Student: What is the target, and where does the binder sit on it?

Tutor: It is a bacterial antitoxin Xre/MbcA/ParS-like toxin-binding domain-containing protein, possibly just one domain of it. The site combines several helices, neighbouring loops and the C-terminal tail.

Student: The target sequence is: MSKINRCGWSKHYARITARAEEVFEDEQVAKNWLKRPNQALGGETPLGLLDTETGAEQVNQVLTRIEYGVYS

The starting binder, an antibody Fv, is: VH: EVQLVESGGGLVKPGGSLRLSCAASGFTDSYGDSHWVRQAPGKGLEWVSSIFPLIGAIYYADSVKGRFTISRDNSGNSLFLQMNSLRVEDTAVYYCARDEPIDDPGGPPEYKMNWGQGTLVTVSS VL: QSVLTQTPSASGTPGQRVTISCSGSRSLIGRSNVYWFQQFPGAAPQLLIYRDNKRPSGVPARFSGSKSDTSASLAISGLRSEDEAHYYCAAWDRSLKALVFGGGTKVTVL

Predicted complex (target, then binder):
């Protein structure tokens, strides 16, 4: 794993975790969601996509859709 | 043009079962949040159940927990409500509803919610 | 258990402004998006307002929504006879994991 990928992953993890906790207002629900395969992400886990900017943005888009829907 | 069409309603005796279907057409994605909402004759709207595909969560009203099961097919073209152990109090028109966020580049998605025409469930001896 | 309370009825003459209230707890109204639905007699509900004060495409600008920590309001300016309907507020209760509807308000155009 390159240092660039690991550094980017850490920034994306912090940002995405904070967003998920804000959207769900439940730390455990957010953590479980981040670990679960998601069909809107092609079967990838949200955590598994955080090594790239594109993957992190895909996860953020799903969170934004959740935030703008009935659940929020 | 998006469209939702419920079917499967009818007359059933207490303790019986029915399976409602909601056919979806014209939607551009398969991950819309979906809901069953019912309305007893002359009464207001009552939430029954929701499925949130992007969250991976399903929730039920307390009055139906353990008796009703919401589901969808993988395409998102059909939503179902399996209703078991029906009671007279379950008599209502059952509506399905589904969101449709519209892409808005550079801004938050615009939100829509579409409703079907409803299907009548009558639970009577 | 969460409750959204609406008065059962409201009325006005054509051209007037009618305001419908929806009361609830801070934990429900203050922390959740409020939705409004319009239902004509014999028809399915239709979304009128989402996210407290936003109109989907096709909803006339004379419908507007507003919200405080414990109350949401729907205003109909320039009331028309075709606005005679039932109006329901709704919000998602995060703690109960339930969608809560108000009891509905029948708007009558005199």
């Amino acid at each position: 794993m390159s240092k660039i990928n690991r550094c980017g992953w850490s920034k994306h993890y912090a940002r995405i975790t904070a967003r998920a906790e804000e959207v769900f207002e439940d730390e455990q629900v957010a953590k479980n969601w981040l670990k679960r395969p998601n069909q809107a992400l092609g079967g990838e886990t949200p955590l598994g996509l955080l090594d790239t900017e594109t993957g992190a943005e895909q996860v953020n888009q799903v969170l934004t859709r959740i935030e703008y829907g009935v659940y929020s | 043009e998006v469209q939702l069409v419920e079917s499967g309603g009818g007359l059933v005796k207490p303790g019986g079962s029915l399976r409602l279907s909601c056919a979806a057409s014209g939607f551009t994605d398969s991950y819309g949040d979906s809901h069953w909402v019912r309305q007893a004759p002359g009464k207001g709207l009552e939430w029954v159940s929701s499925i949130f595909p992007l969250i991976g969560a399903i929730y039920y009203a307390d009055s139906v927990k353990g008796r009703f099961t919401i589901s969808r097919d993988n395409s998102g073209n059909s939503l179902f409500l399996q209703m078991n152990s029906l009671r007279v109090e379950d008599t209502a028109v059952y509506y399905c509803a589904r969101d449709e966020p519209i892409d808005d580049p550079g801004g938050p998605p615009e939100y829509k919610m579409n409703w079907g025409q409803g299907t009548l469930v009558t639970v009577s001896s | 258990q969460s409750v959204l309370t609406q008065t059962p009825s409201a009325s006005g003459t054509p051209g007037q402004r009618v305001t419908i209230s929806c009361s609830g707890s801070r934990s429900l109204i203050g922390r959740s998006n409020v939705y409004w639905f319009q239902q004509f007699p014999g028809a399915a509900p239709q979304l009128l307002i989402y996210r407290d004060n936003k109109r989907p495409s096709g909803v006339p600008a004379r419908f507007s929504g507003s919200k405080s920590d414990t109350s949401a309001s729907l205003a109909i300016s320039g009331l028309r006879s075709e606005d005679e309907a039932h109006y329901y507020c709704a919000a998602w209760d995060r703690s109960l994991k339930a969608l809560v509807f108000g009891g509905g308000t029948k708007v009558t155009v005199l």

Tutor: Numbering is sequential along each chain. Binder residues are marked heavy or light, and all others belong to the target. Both the structures and the effects of mutations come from computation, not from experiment.

Student: What does heavy M113D + light W92Y do? Heavy M113 in CDR-H3 only grazes target V70, while light W92 in CDR-L3 rests against V70 and Y71.

Tutor: The predicted effect is strongly negative, so the starting design remains the reference. Heavy D113 has no lasting contact, and light Y92 keeps only Y71. Heavy H35 also leaves V70. Added polarity near that valine may be unfavorable, but the two mutations cannot be separated.

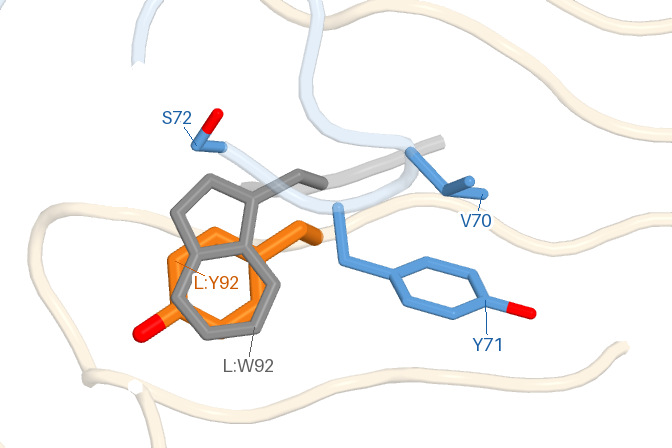
Light W92Y beside target V70, Y71 and S72, with the old side chain gray, the new one orange and target residues blue. In every panel, a dashed line is a polar contact in that particular model; only those that persist from model to model count as bonds in the text.

Student: How about heavy L54R? This CDR-H2 leucine lies against target V62, R65 and I66, and its backbone hydrogen-bonds to W33 and N38.

Tutor: It has a large negative predicted effect. The variant cannot be placed reliably on the target. Arginine probably suits this spot poorly because it brings a positive charge next to two hydrophobic side chains and R65.

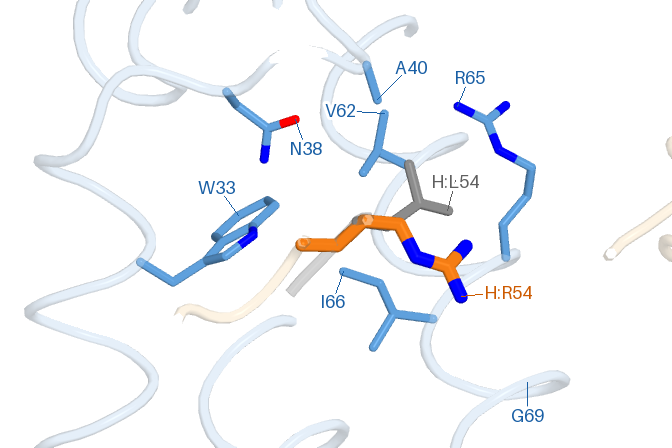
Heavy L54R among target residues including W33, N38, V62, R65 and I66.

Student: And heavy F52E + light R94K? Heavy F52 in CDR-H2 touches target Y71. Light R94 in CDR-L3 contacts E25 and S72, forming a salt bridge with E25.

Tutor: Together their predicted effect is strongly negative, and no dependable arrangement of the complex emerges. Glutamate puts a charge where a ring met Y71, while lysine keeps arginine's charge but offers fewer hydrogen bonds. Either could be responsible.

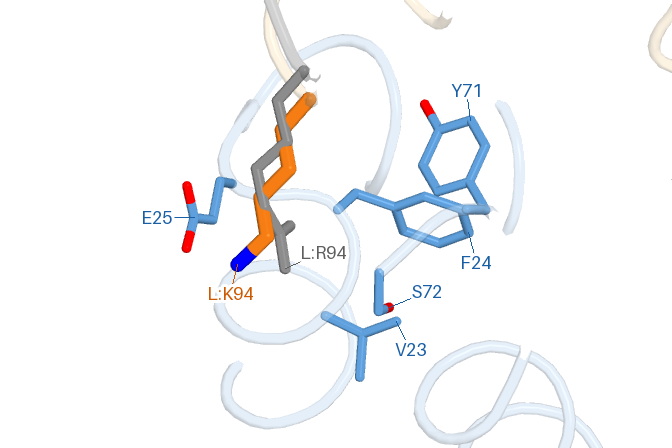
Light R94K, laid onto the earlier design's pose, near target V23, F24, E25, Y71 and S72.

Student: What about heavy L54F + light R51N? The leucine sits on target V62, R65 and I66, and light R51 in CDR-L2 leans on Y68.

Tutor: The prediction is a large negative effect. Heavy F54 keeps the leucine's contacts and adds A40, and light N51 still reaches Y68. Elsewhere, however, heavy P108 leaves Y68, light R31 loses its salt bridge to E25, and light N33 loses a hydrogen bond to S72. The bulkier ring may shift the binder, though the light mutation could also contribute.

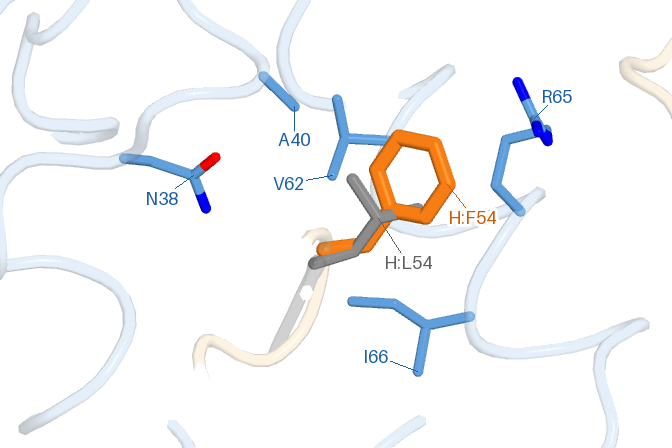
Heavy L54F with target N38, A40, V62, R65 and I66.

Student: Heavy I55 in CDR-H2 nestles against target F24, I66 and Y71, with a backbone hydrogen bond to R36. What happens with heavy I55L?

Tutor: The predicted effect is negative. Leucine keeps F24, Y71 and the backbone bond but loses I66. Its different branching may fit less closely in this design, although one lost contact is thin evidence for a cause.

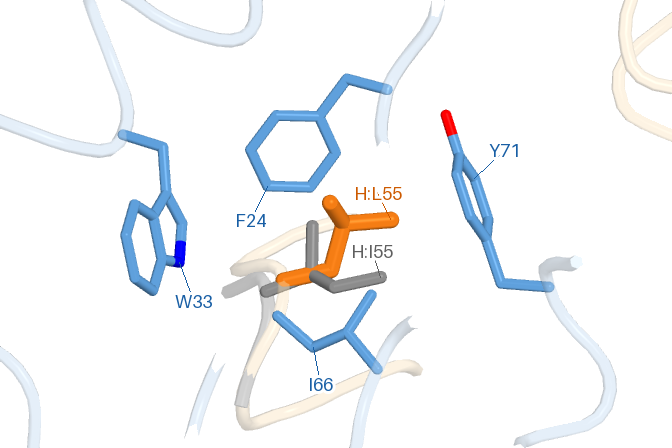
Heavy I55L with target F24, W33, I66 and Y71.

Student: And light Y35A? This CDR-L1 tyrosine hydrogen-bonds to the backbone of target G69 and touches V70.

Tutor: That variant has a negative predicted effect. Alanine makes no persistent contact, and light N33 loses a hydrogen bond to S72. Heavy P109 gains T64 and light R94 bonds to the S72 backbone, but these apparently do not make up for the missing ring and hydroxyl.

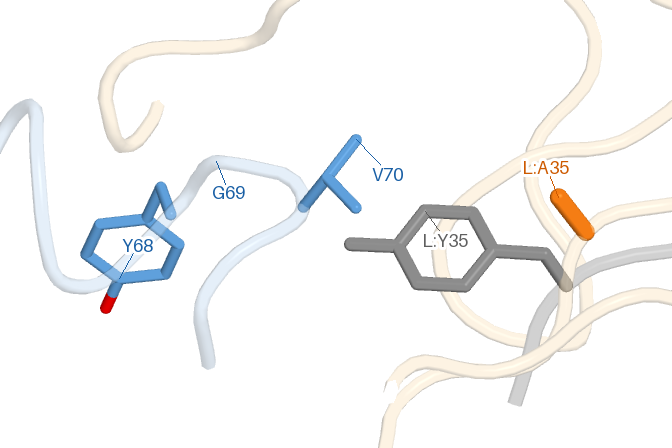
Light Y35A beside target Y68, G69 and V70.

Student: What does light W92F do, given that the tryptophan covers target V70 and Y71?

Tutor: Its predicted effect is positive, and this variant becomes the reference. Phenylalanine keeps both contacts. Nearby, light R94 trades its packing against E25 and S72 for Y71 while retaining the salt bridge, and heavy P109 reaches T64. A smaller, wholly nonpolar ring may let the target's tail settle more comfortably.

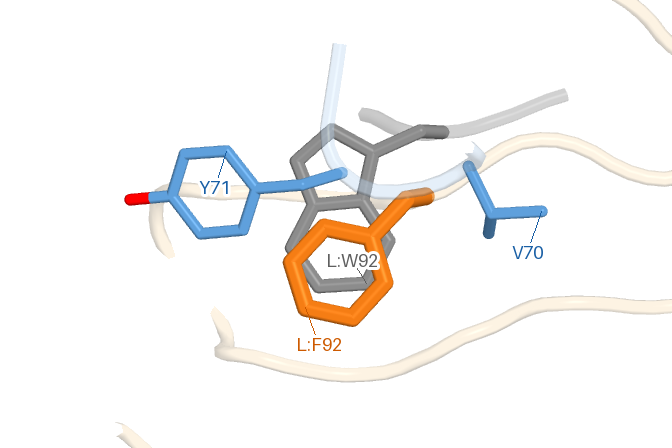
Light W92F beside target V70 and Y71.

Student: Light R94 now pairs with target E25, lies along Y71 and hydrogen-bonds to that tyrosine's backbone. What about light R94F?

Tutor: The effect is predicted to be strongly negative. No trustworthy placement is found, so the new contacts are unknown. Phenylalanine's side chain can supply neither the salt bridge nor the hydrogen bond, which is the likely cost.

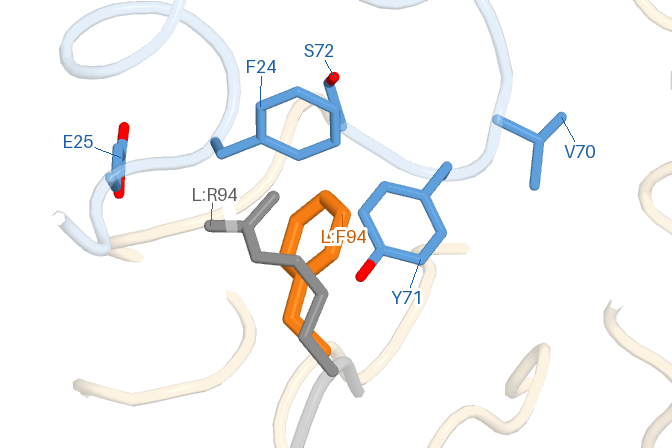
Light R94F, laid onto the earlier design's pose, near target F24, E25, V70, Y71 and S72.

Student: And light L99D, where the CDR-L3 leucine touches target V70?

Tutor: A large negative effect is predicted, with the binder's position left uncertain. A carboxylate beside valine would presumably give up water without gaining a polar partner.

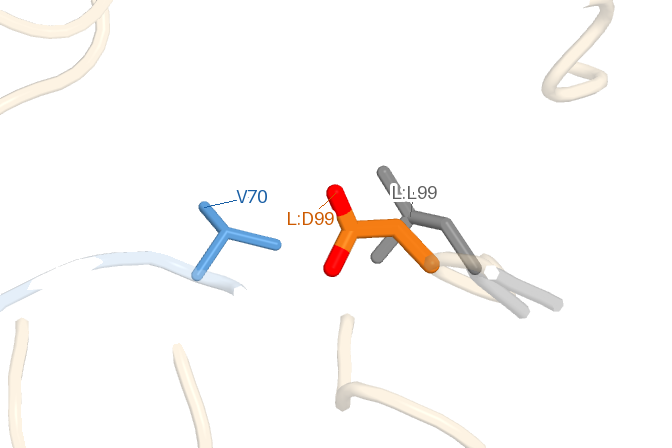
Light L99D, laid onto the earlier design's pose, beside target V70.

Student: How does heavy I55L fare with light F92 in place? The isoleucine still meets target F24, I66 and Y71.

Tutor: Here the predicted effect is about neutral, and the reference stays. Leucine again loses I66 while keeping the rest, so that loss alone does not explain the earlier penalty.

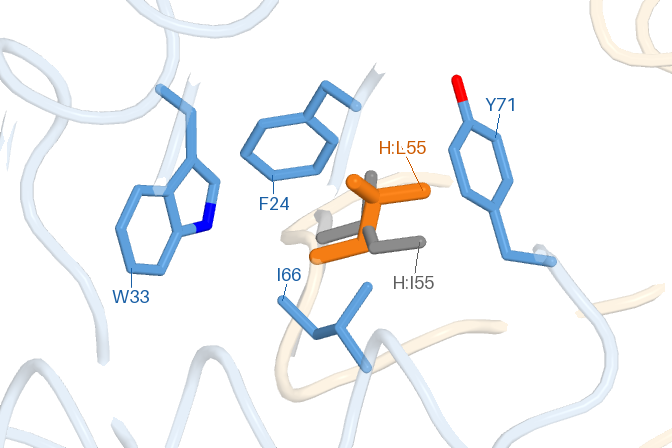
Heavy I55L among target F24, W33, I66 and Y71.

Student: What about light R94T, replacing the arginine that holds target E25 and Y71?

Tutor: The predicted effect is strongly negative. Threonine merely brushes Y71 and has no salt bridge to E25. Taken with the phenylalanine result, this suggests that the position needs reach and positive charge, with neither bulk nor polarity enough alone.

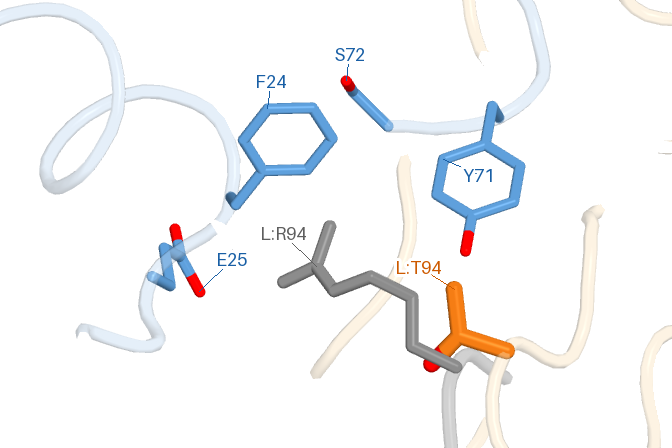
Light R94T near target F24, E25, Y71 and S72.

Student: And heavy I55Q + heavy Y111L? The isoleucine contacts target F24, I66 and Y71, while heavy Y111 in CDR-H3 rests on Y68 and G69.

Tutor: This pair has a large negative predicted effect. Heavy Q55 loses F24, heavy L111 loses G69, and light N33 loses its packing and backbone-to-backbone hydrogen bond with S72. A polar amide in a hydrophobic cluster is one plausible cause, and removing the tyrosine ring is another.

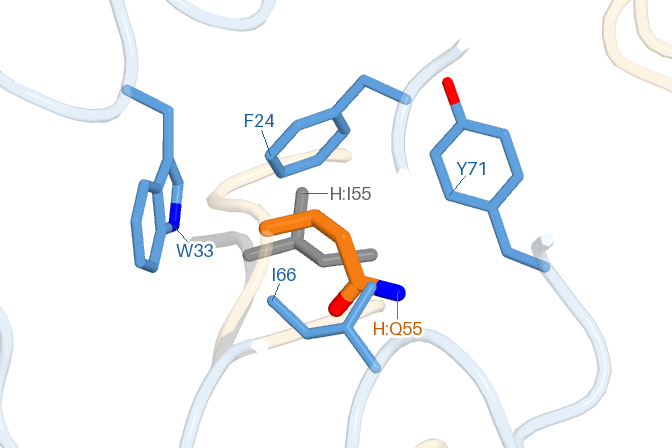
Heavy I55Q with target F24, W33, I66 and Y71.

Student: Heavy Y31 in CDR-H1 lies over target Q39 and A40 and hydrogen-bonds to the Q39 backbone. What does heavy Y31F do?

Tutor: The predicted effect is positive, so it joins light W92F in the reference. The ring still covers Q39 and A40, though the hydrogen bond goes and heavy P109 leaves T64. The contacts do not explain the gain. Perhaps stripping water from the hydroxyl costs more than its bond returns.

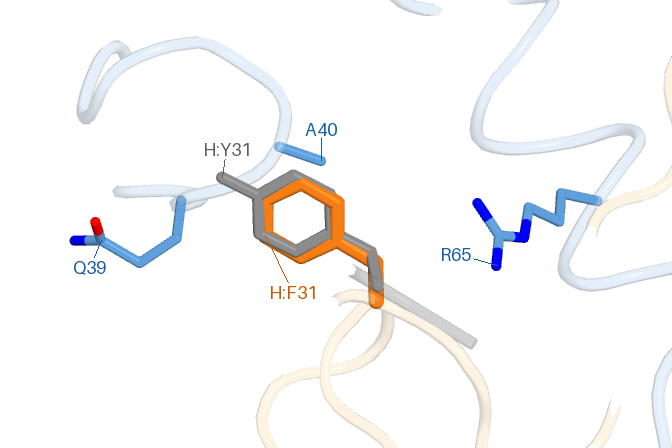
Heavy Y31F beside target Q39, A40 and R65.

Student: What about heavy D103L + light S32R? Heavy D103 in CDR-H3 has no stable contact, and light S32 in CDR-L1 just skims target S72.

Tutor: A positive effect is predicted, and both mutations enter the reference. Heavy L103 lies against R65 and Y68, and light R32 forms a salt bridge with E25. Heavy D99 gains a hydrogen bond to the V70 backbone, and light R94 to the backbones of V23 and F24. Meanwhile heavy H35, heavy Y59 and heavy Y111 let go of V70, Y71 and Y68, respectively. New hydrophobic cover on the helix and another positive charge near E25 could both help, but neither can be credited alone.

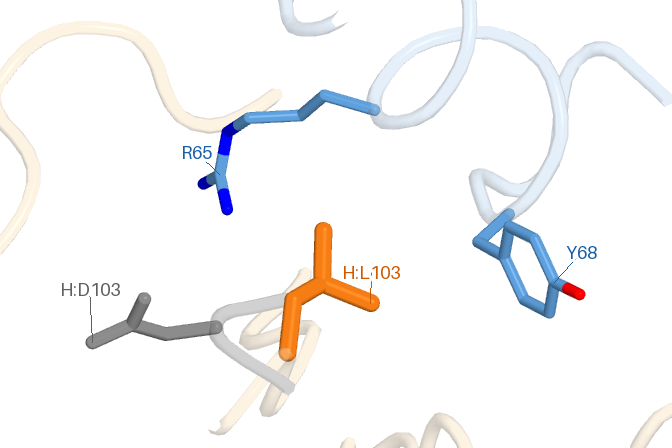
Heavy D103L beside target R65 and Y68.

Student: And heavy I55L on this reference, where the isoleucine still touches target F24, I66 and Y71?

Tutor: Its predicted effect is essentially neutral, so isoleucine stays. Leucine once more keeps F24, Y71 and the backbone bond to R36 without reaching I66. That contact seems dispensable in this setting.

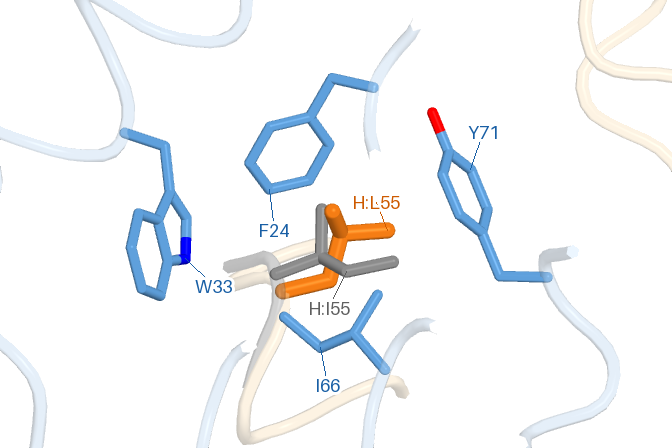
Heavy I55L near target F24, W33, I66 and Y71.

Student: What does heavy L54M do to the leucine's hold on target V62, R65 and I66?

Tutor: The prediction is roughly neutral, and the reference keeps leucine. Methionine preserves those contacts and the backbone bonds to W33 and N38. Heavy L103 shifts from Y68 to Q61, and heavy Y111 picks up G69. A flexible, uncharged hydrophobic chain can probably fill the same space.

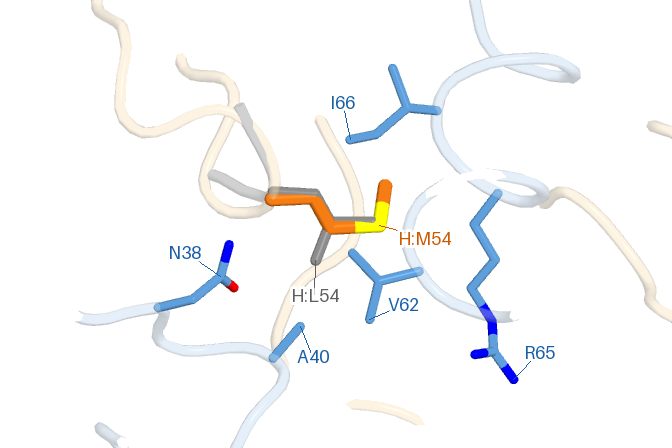
Heavy L54M with target N38, A40, V62, R65 and I66.

Student: Which design comes out best overall?

Tutor: The one carrying heavy Y31F + heavy D103L + light S32R + light W92F. Relative to the start, the predicted effect is strongly positive, and the interface is modelled with confidence.

Its sequence is: VH: EVQLVESGGGLVKPGGSLRLSCAASGFTDSFGDSHWVRQAPGKGLEWVSSIFPLIGAIYYADSVKGRFTISRDNSGNSLFLQMNSLRVEDTAVYYCARDEPILDPGGPPEYKMNWGQGTLVTVSS VL: QSVLTQTPSASGTPGQRVTISCSGSRSLIGRRNVYWFQQFPGAAPQLLIYRDNKRPSGVPARFSGSKSDTSASLAISGLRSEDEAHYYCAAFDRSLKALVFGGGTKVTVL

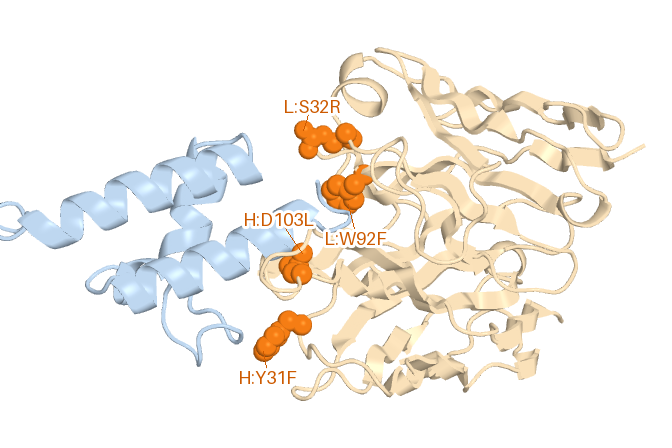
The whole final complex, with the target pale blue, the binder pale orange and the side chains that differ from the start as orange spheres.

Student: So what does this target want from a binder?

Tutor: The predictions favor a hydrophobic centre. Heavy 54 suits leucine or methionine against V62, R65 and I66. Heavy 55 suits isoleucine against F24, I66 and Y71, with leucine at best its equal. Around the tail's V70 and Y71, they favor aromatic rings at heavy F52, light Y35 and light F92, and over Q39 and A40 they prefer phenylalanine to tyrosine at heavy 31.

Near E25 they favor positive charge, especially light R94, which also bonds to the target's backbone, alongside light R31. Light R32 there and heavy L103 against R65 and Y68 are supported as a pair.

They argue against arginine at heavy 54, aspartate at light 99, trimming light Y35 to alanine, and uncharged replacements for light R94. Polar residues at heavy 52, 55 or 113 and a ring at heavy 54 also look risky, though that evidence comes only from combined mutations.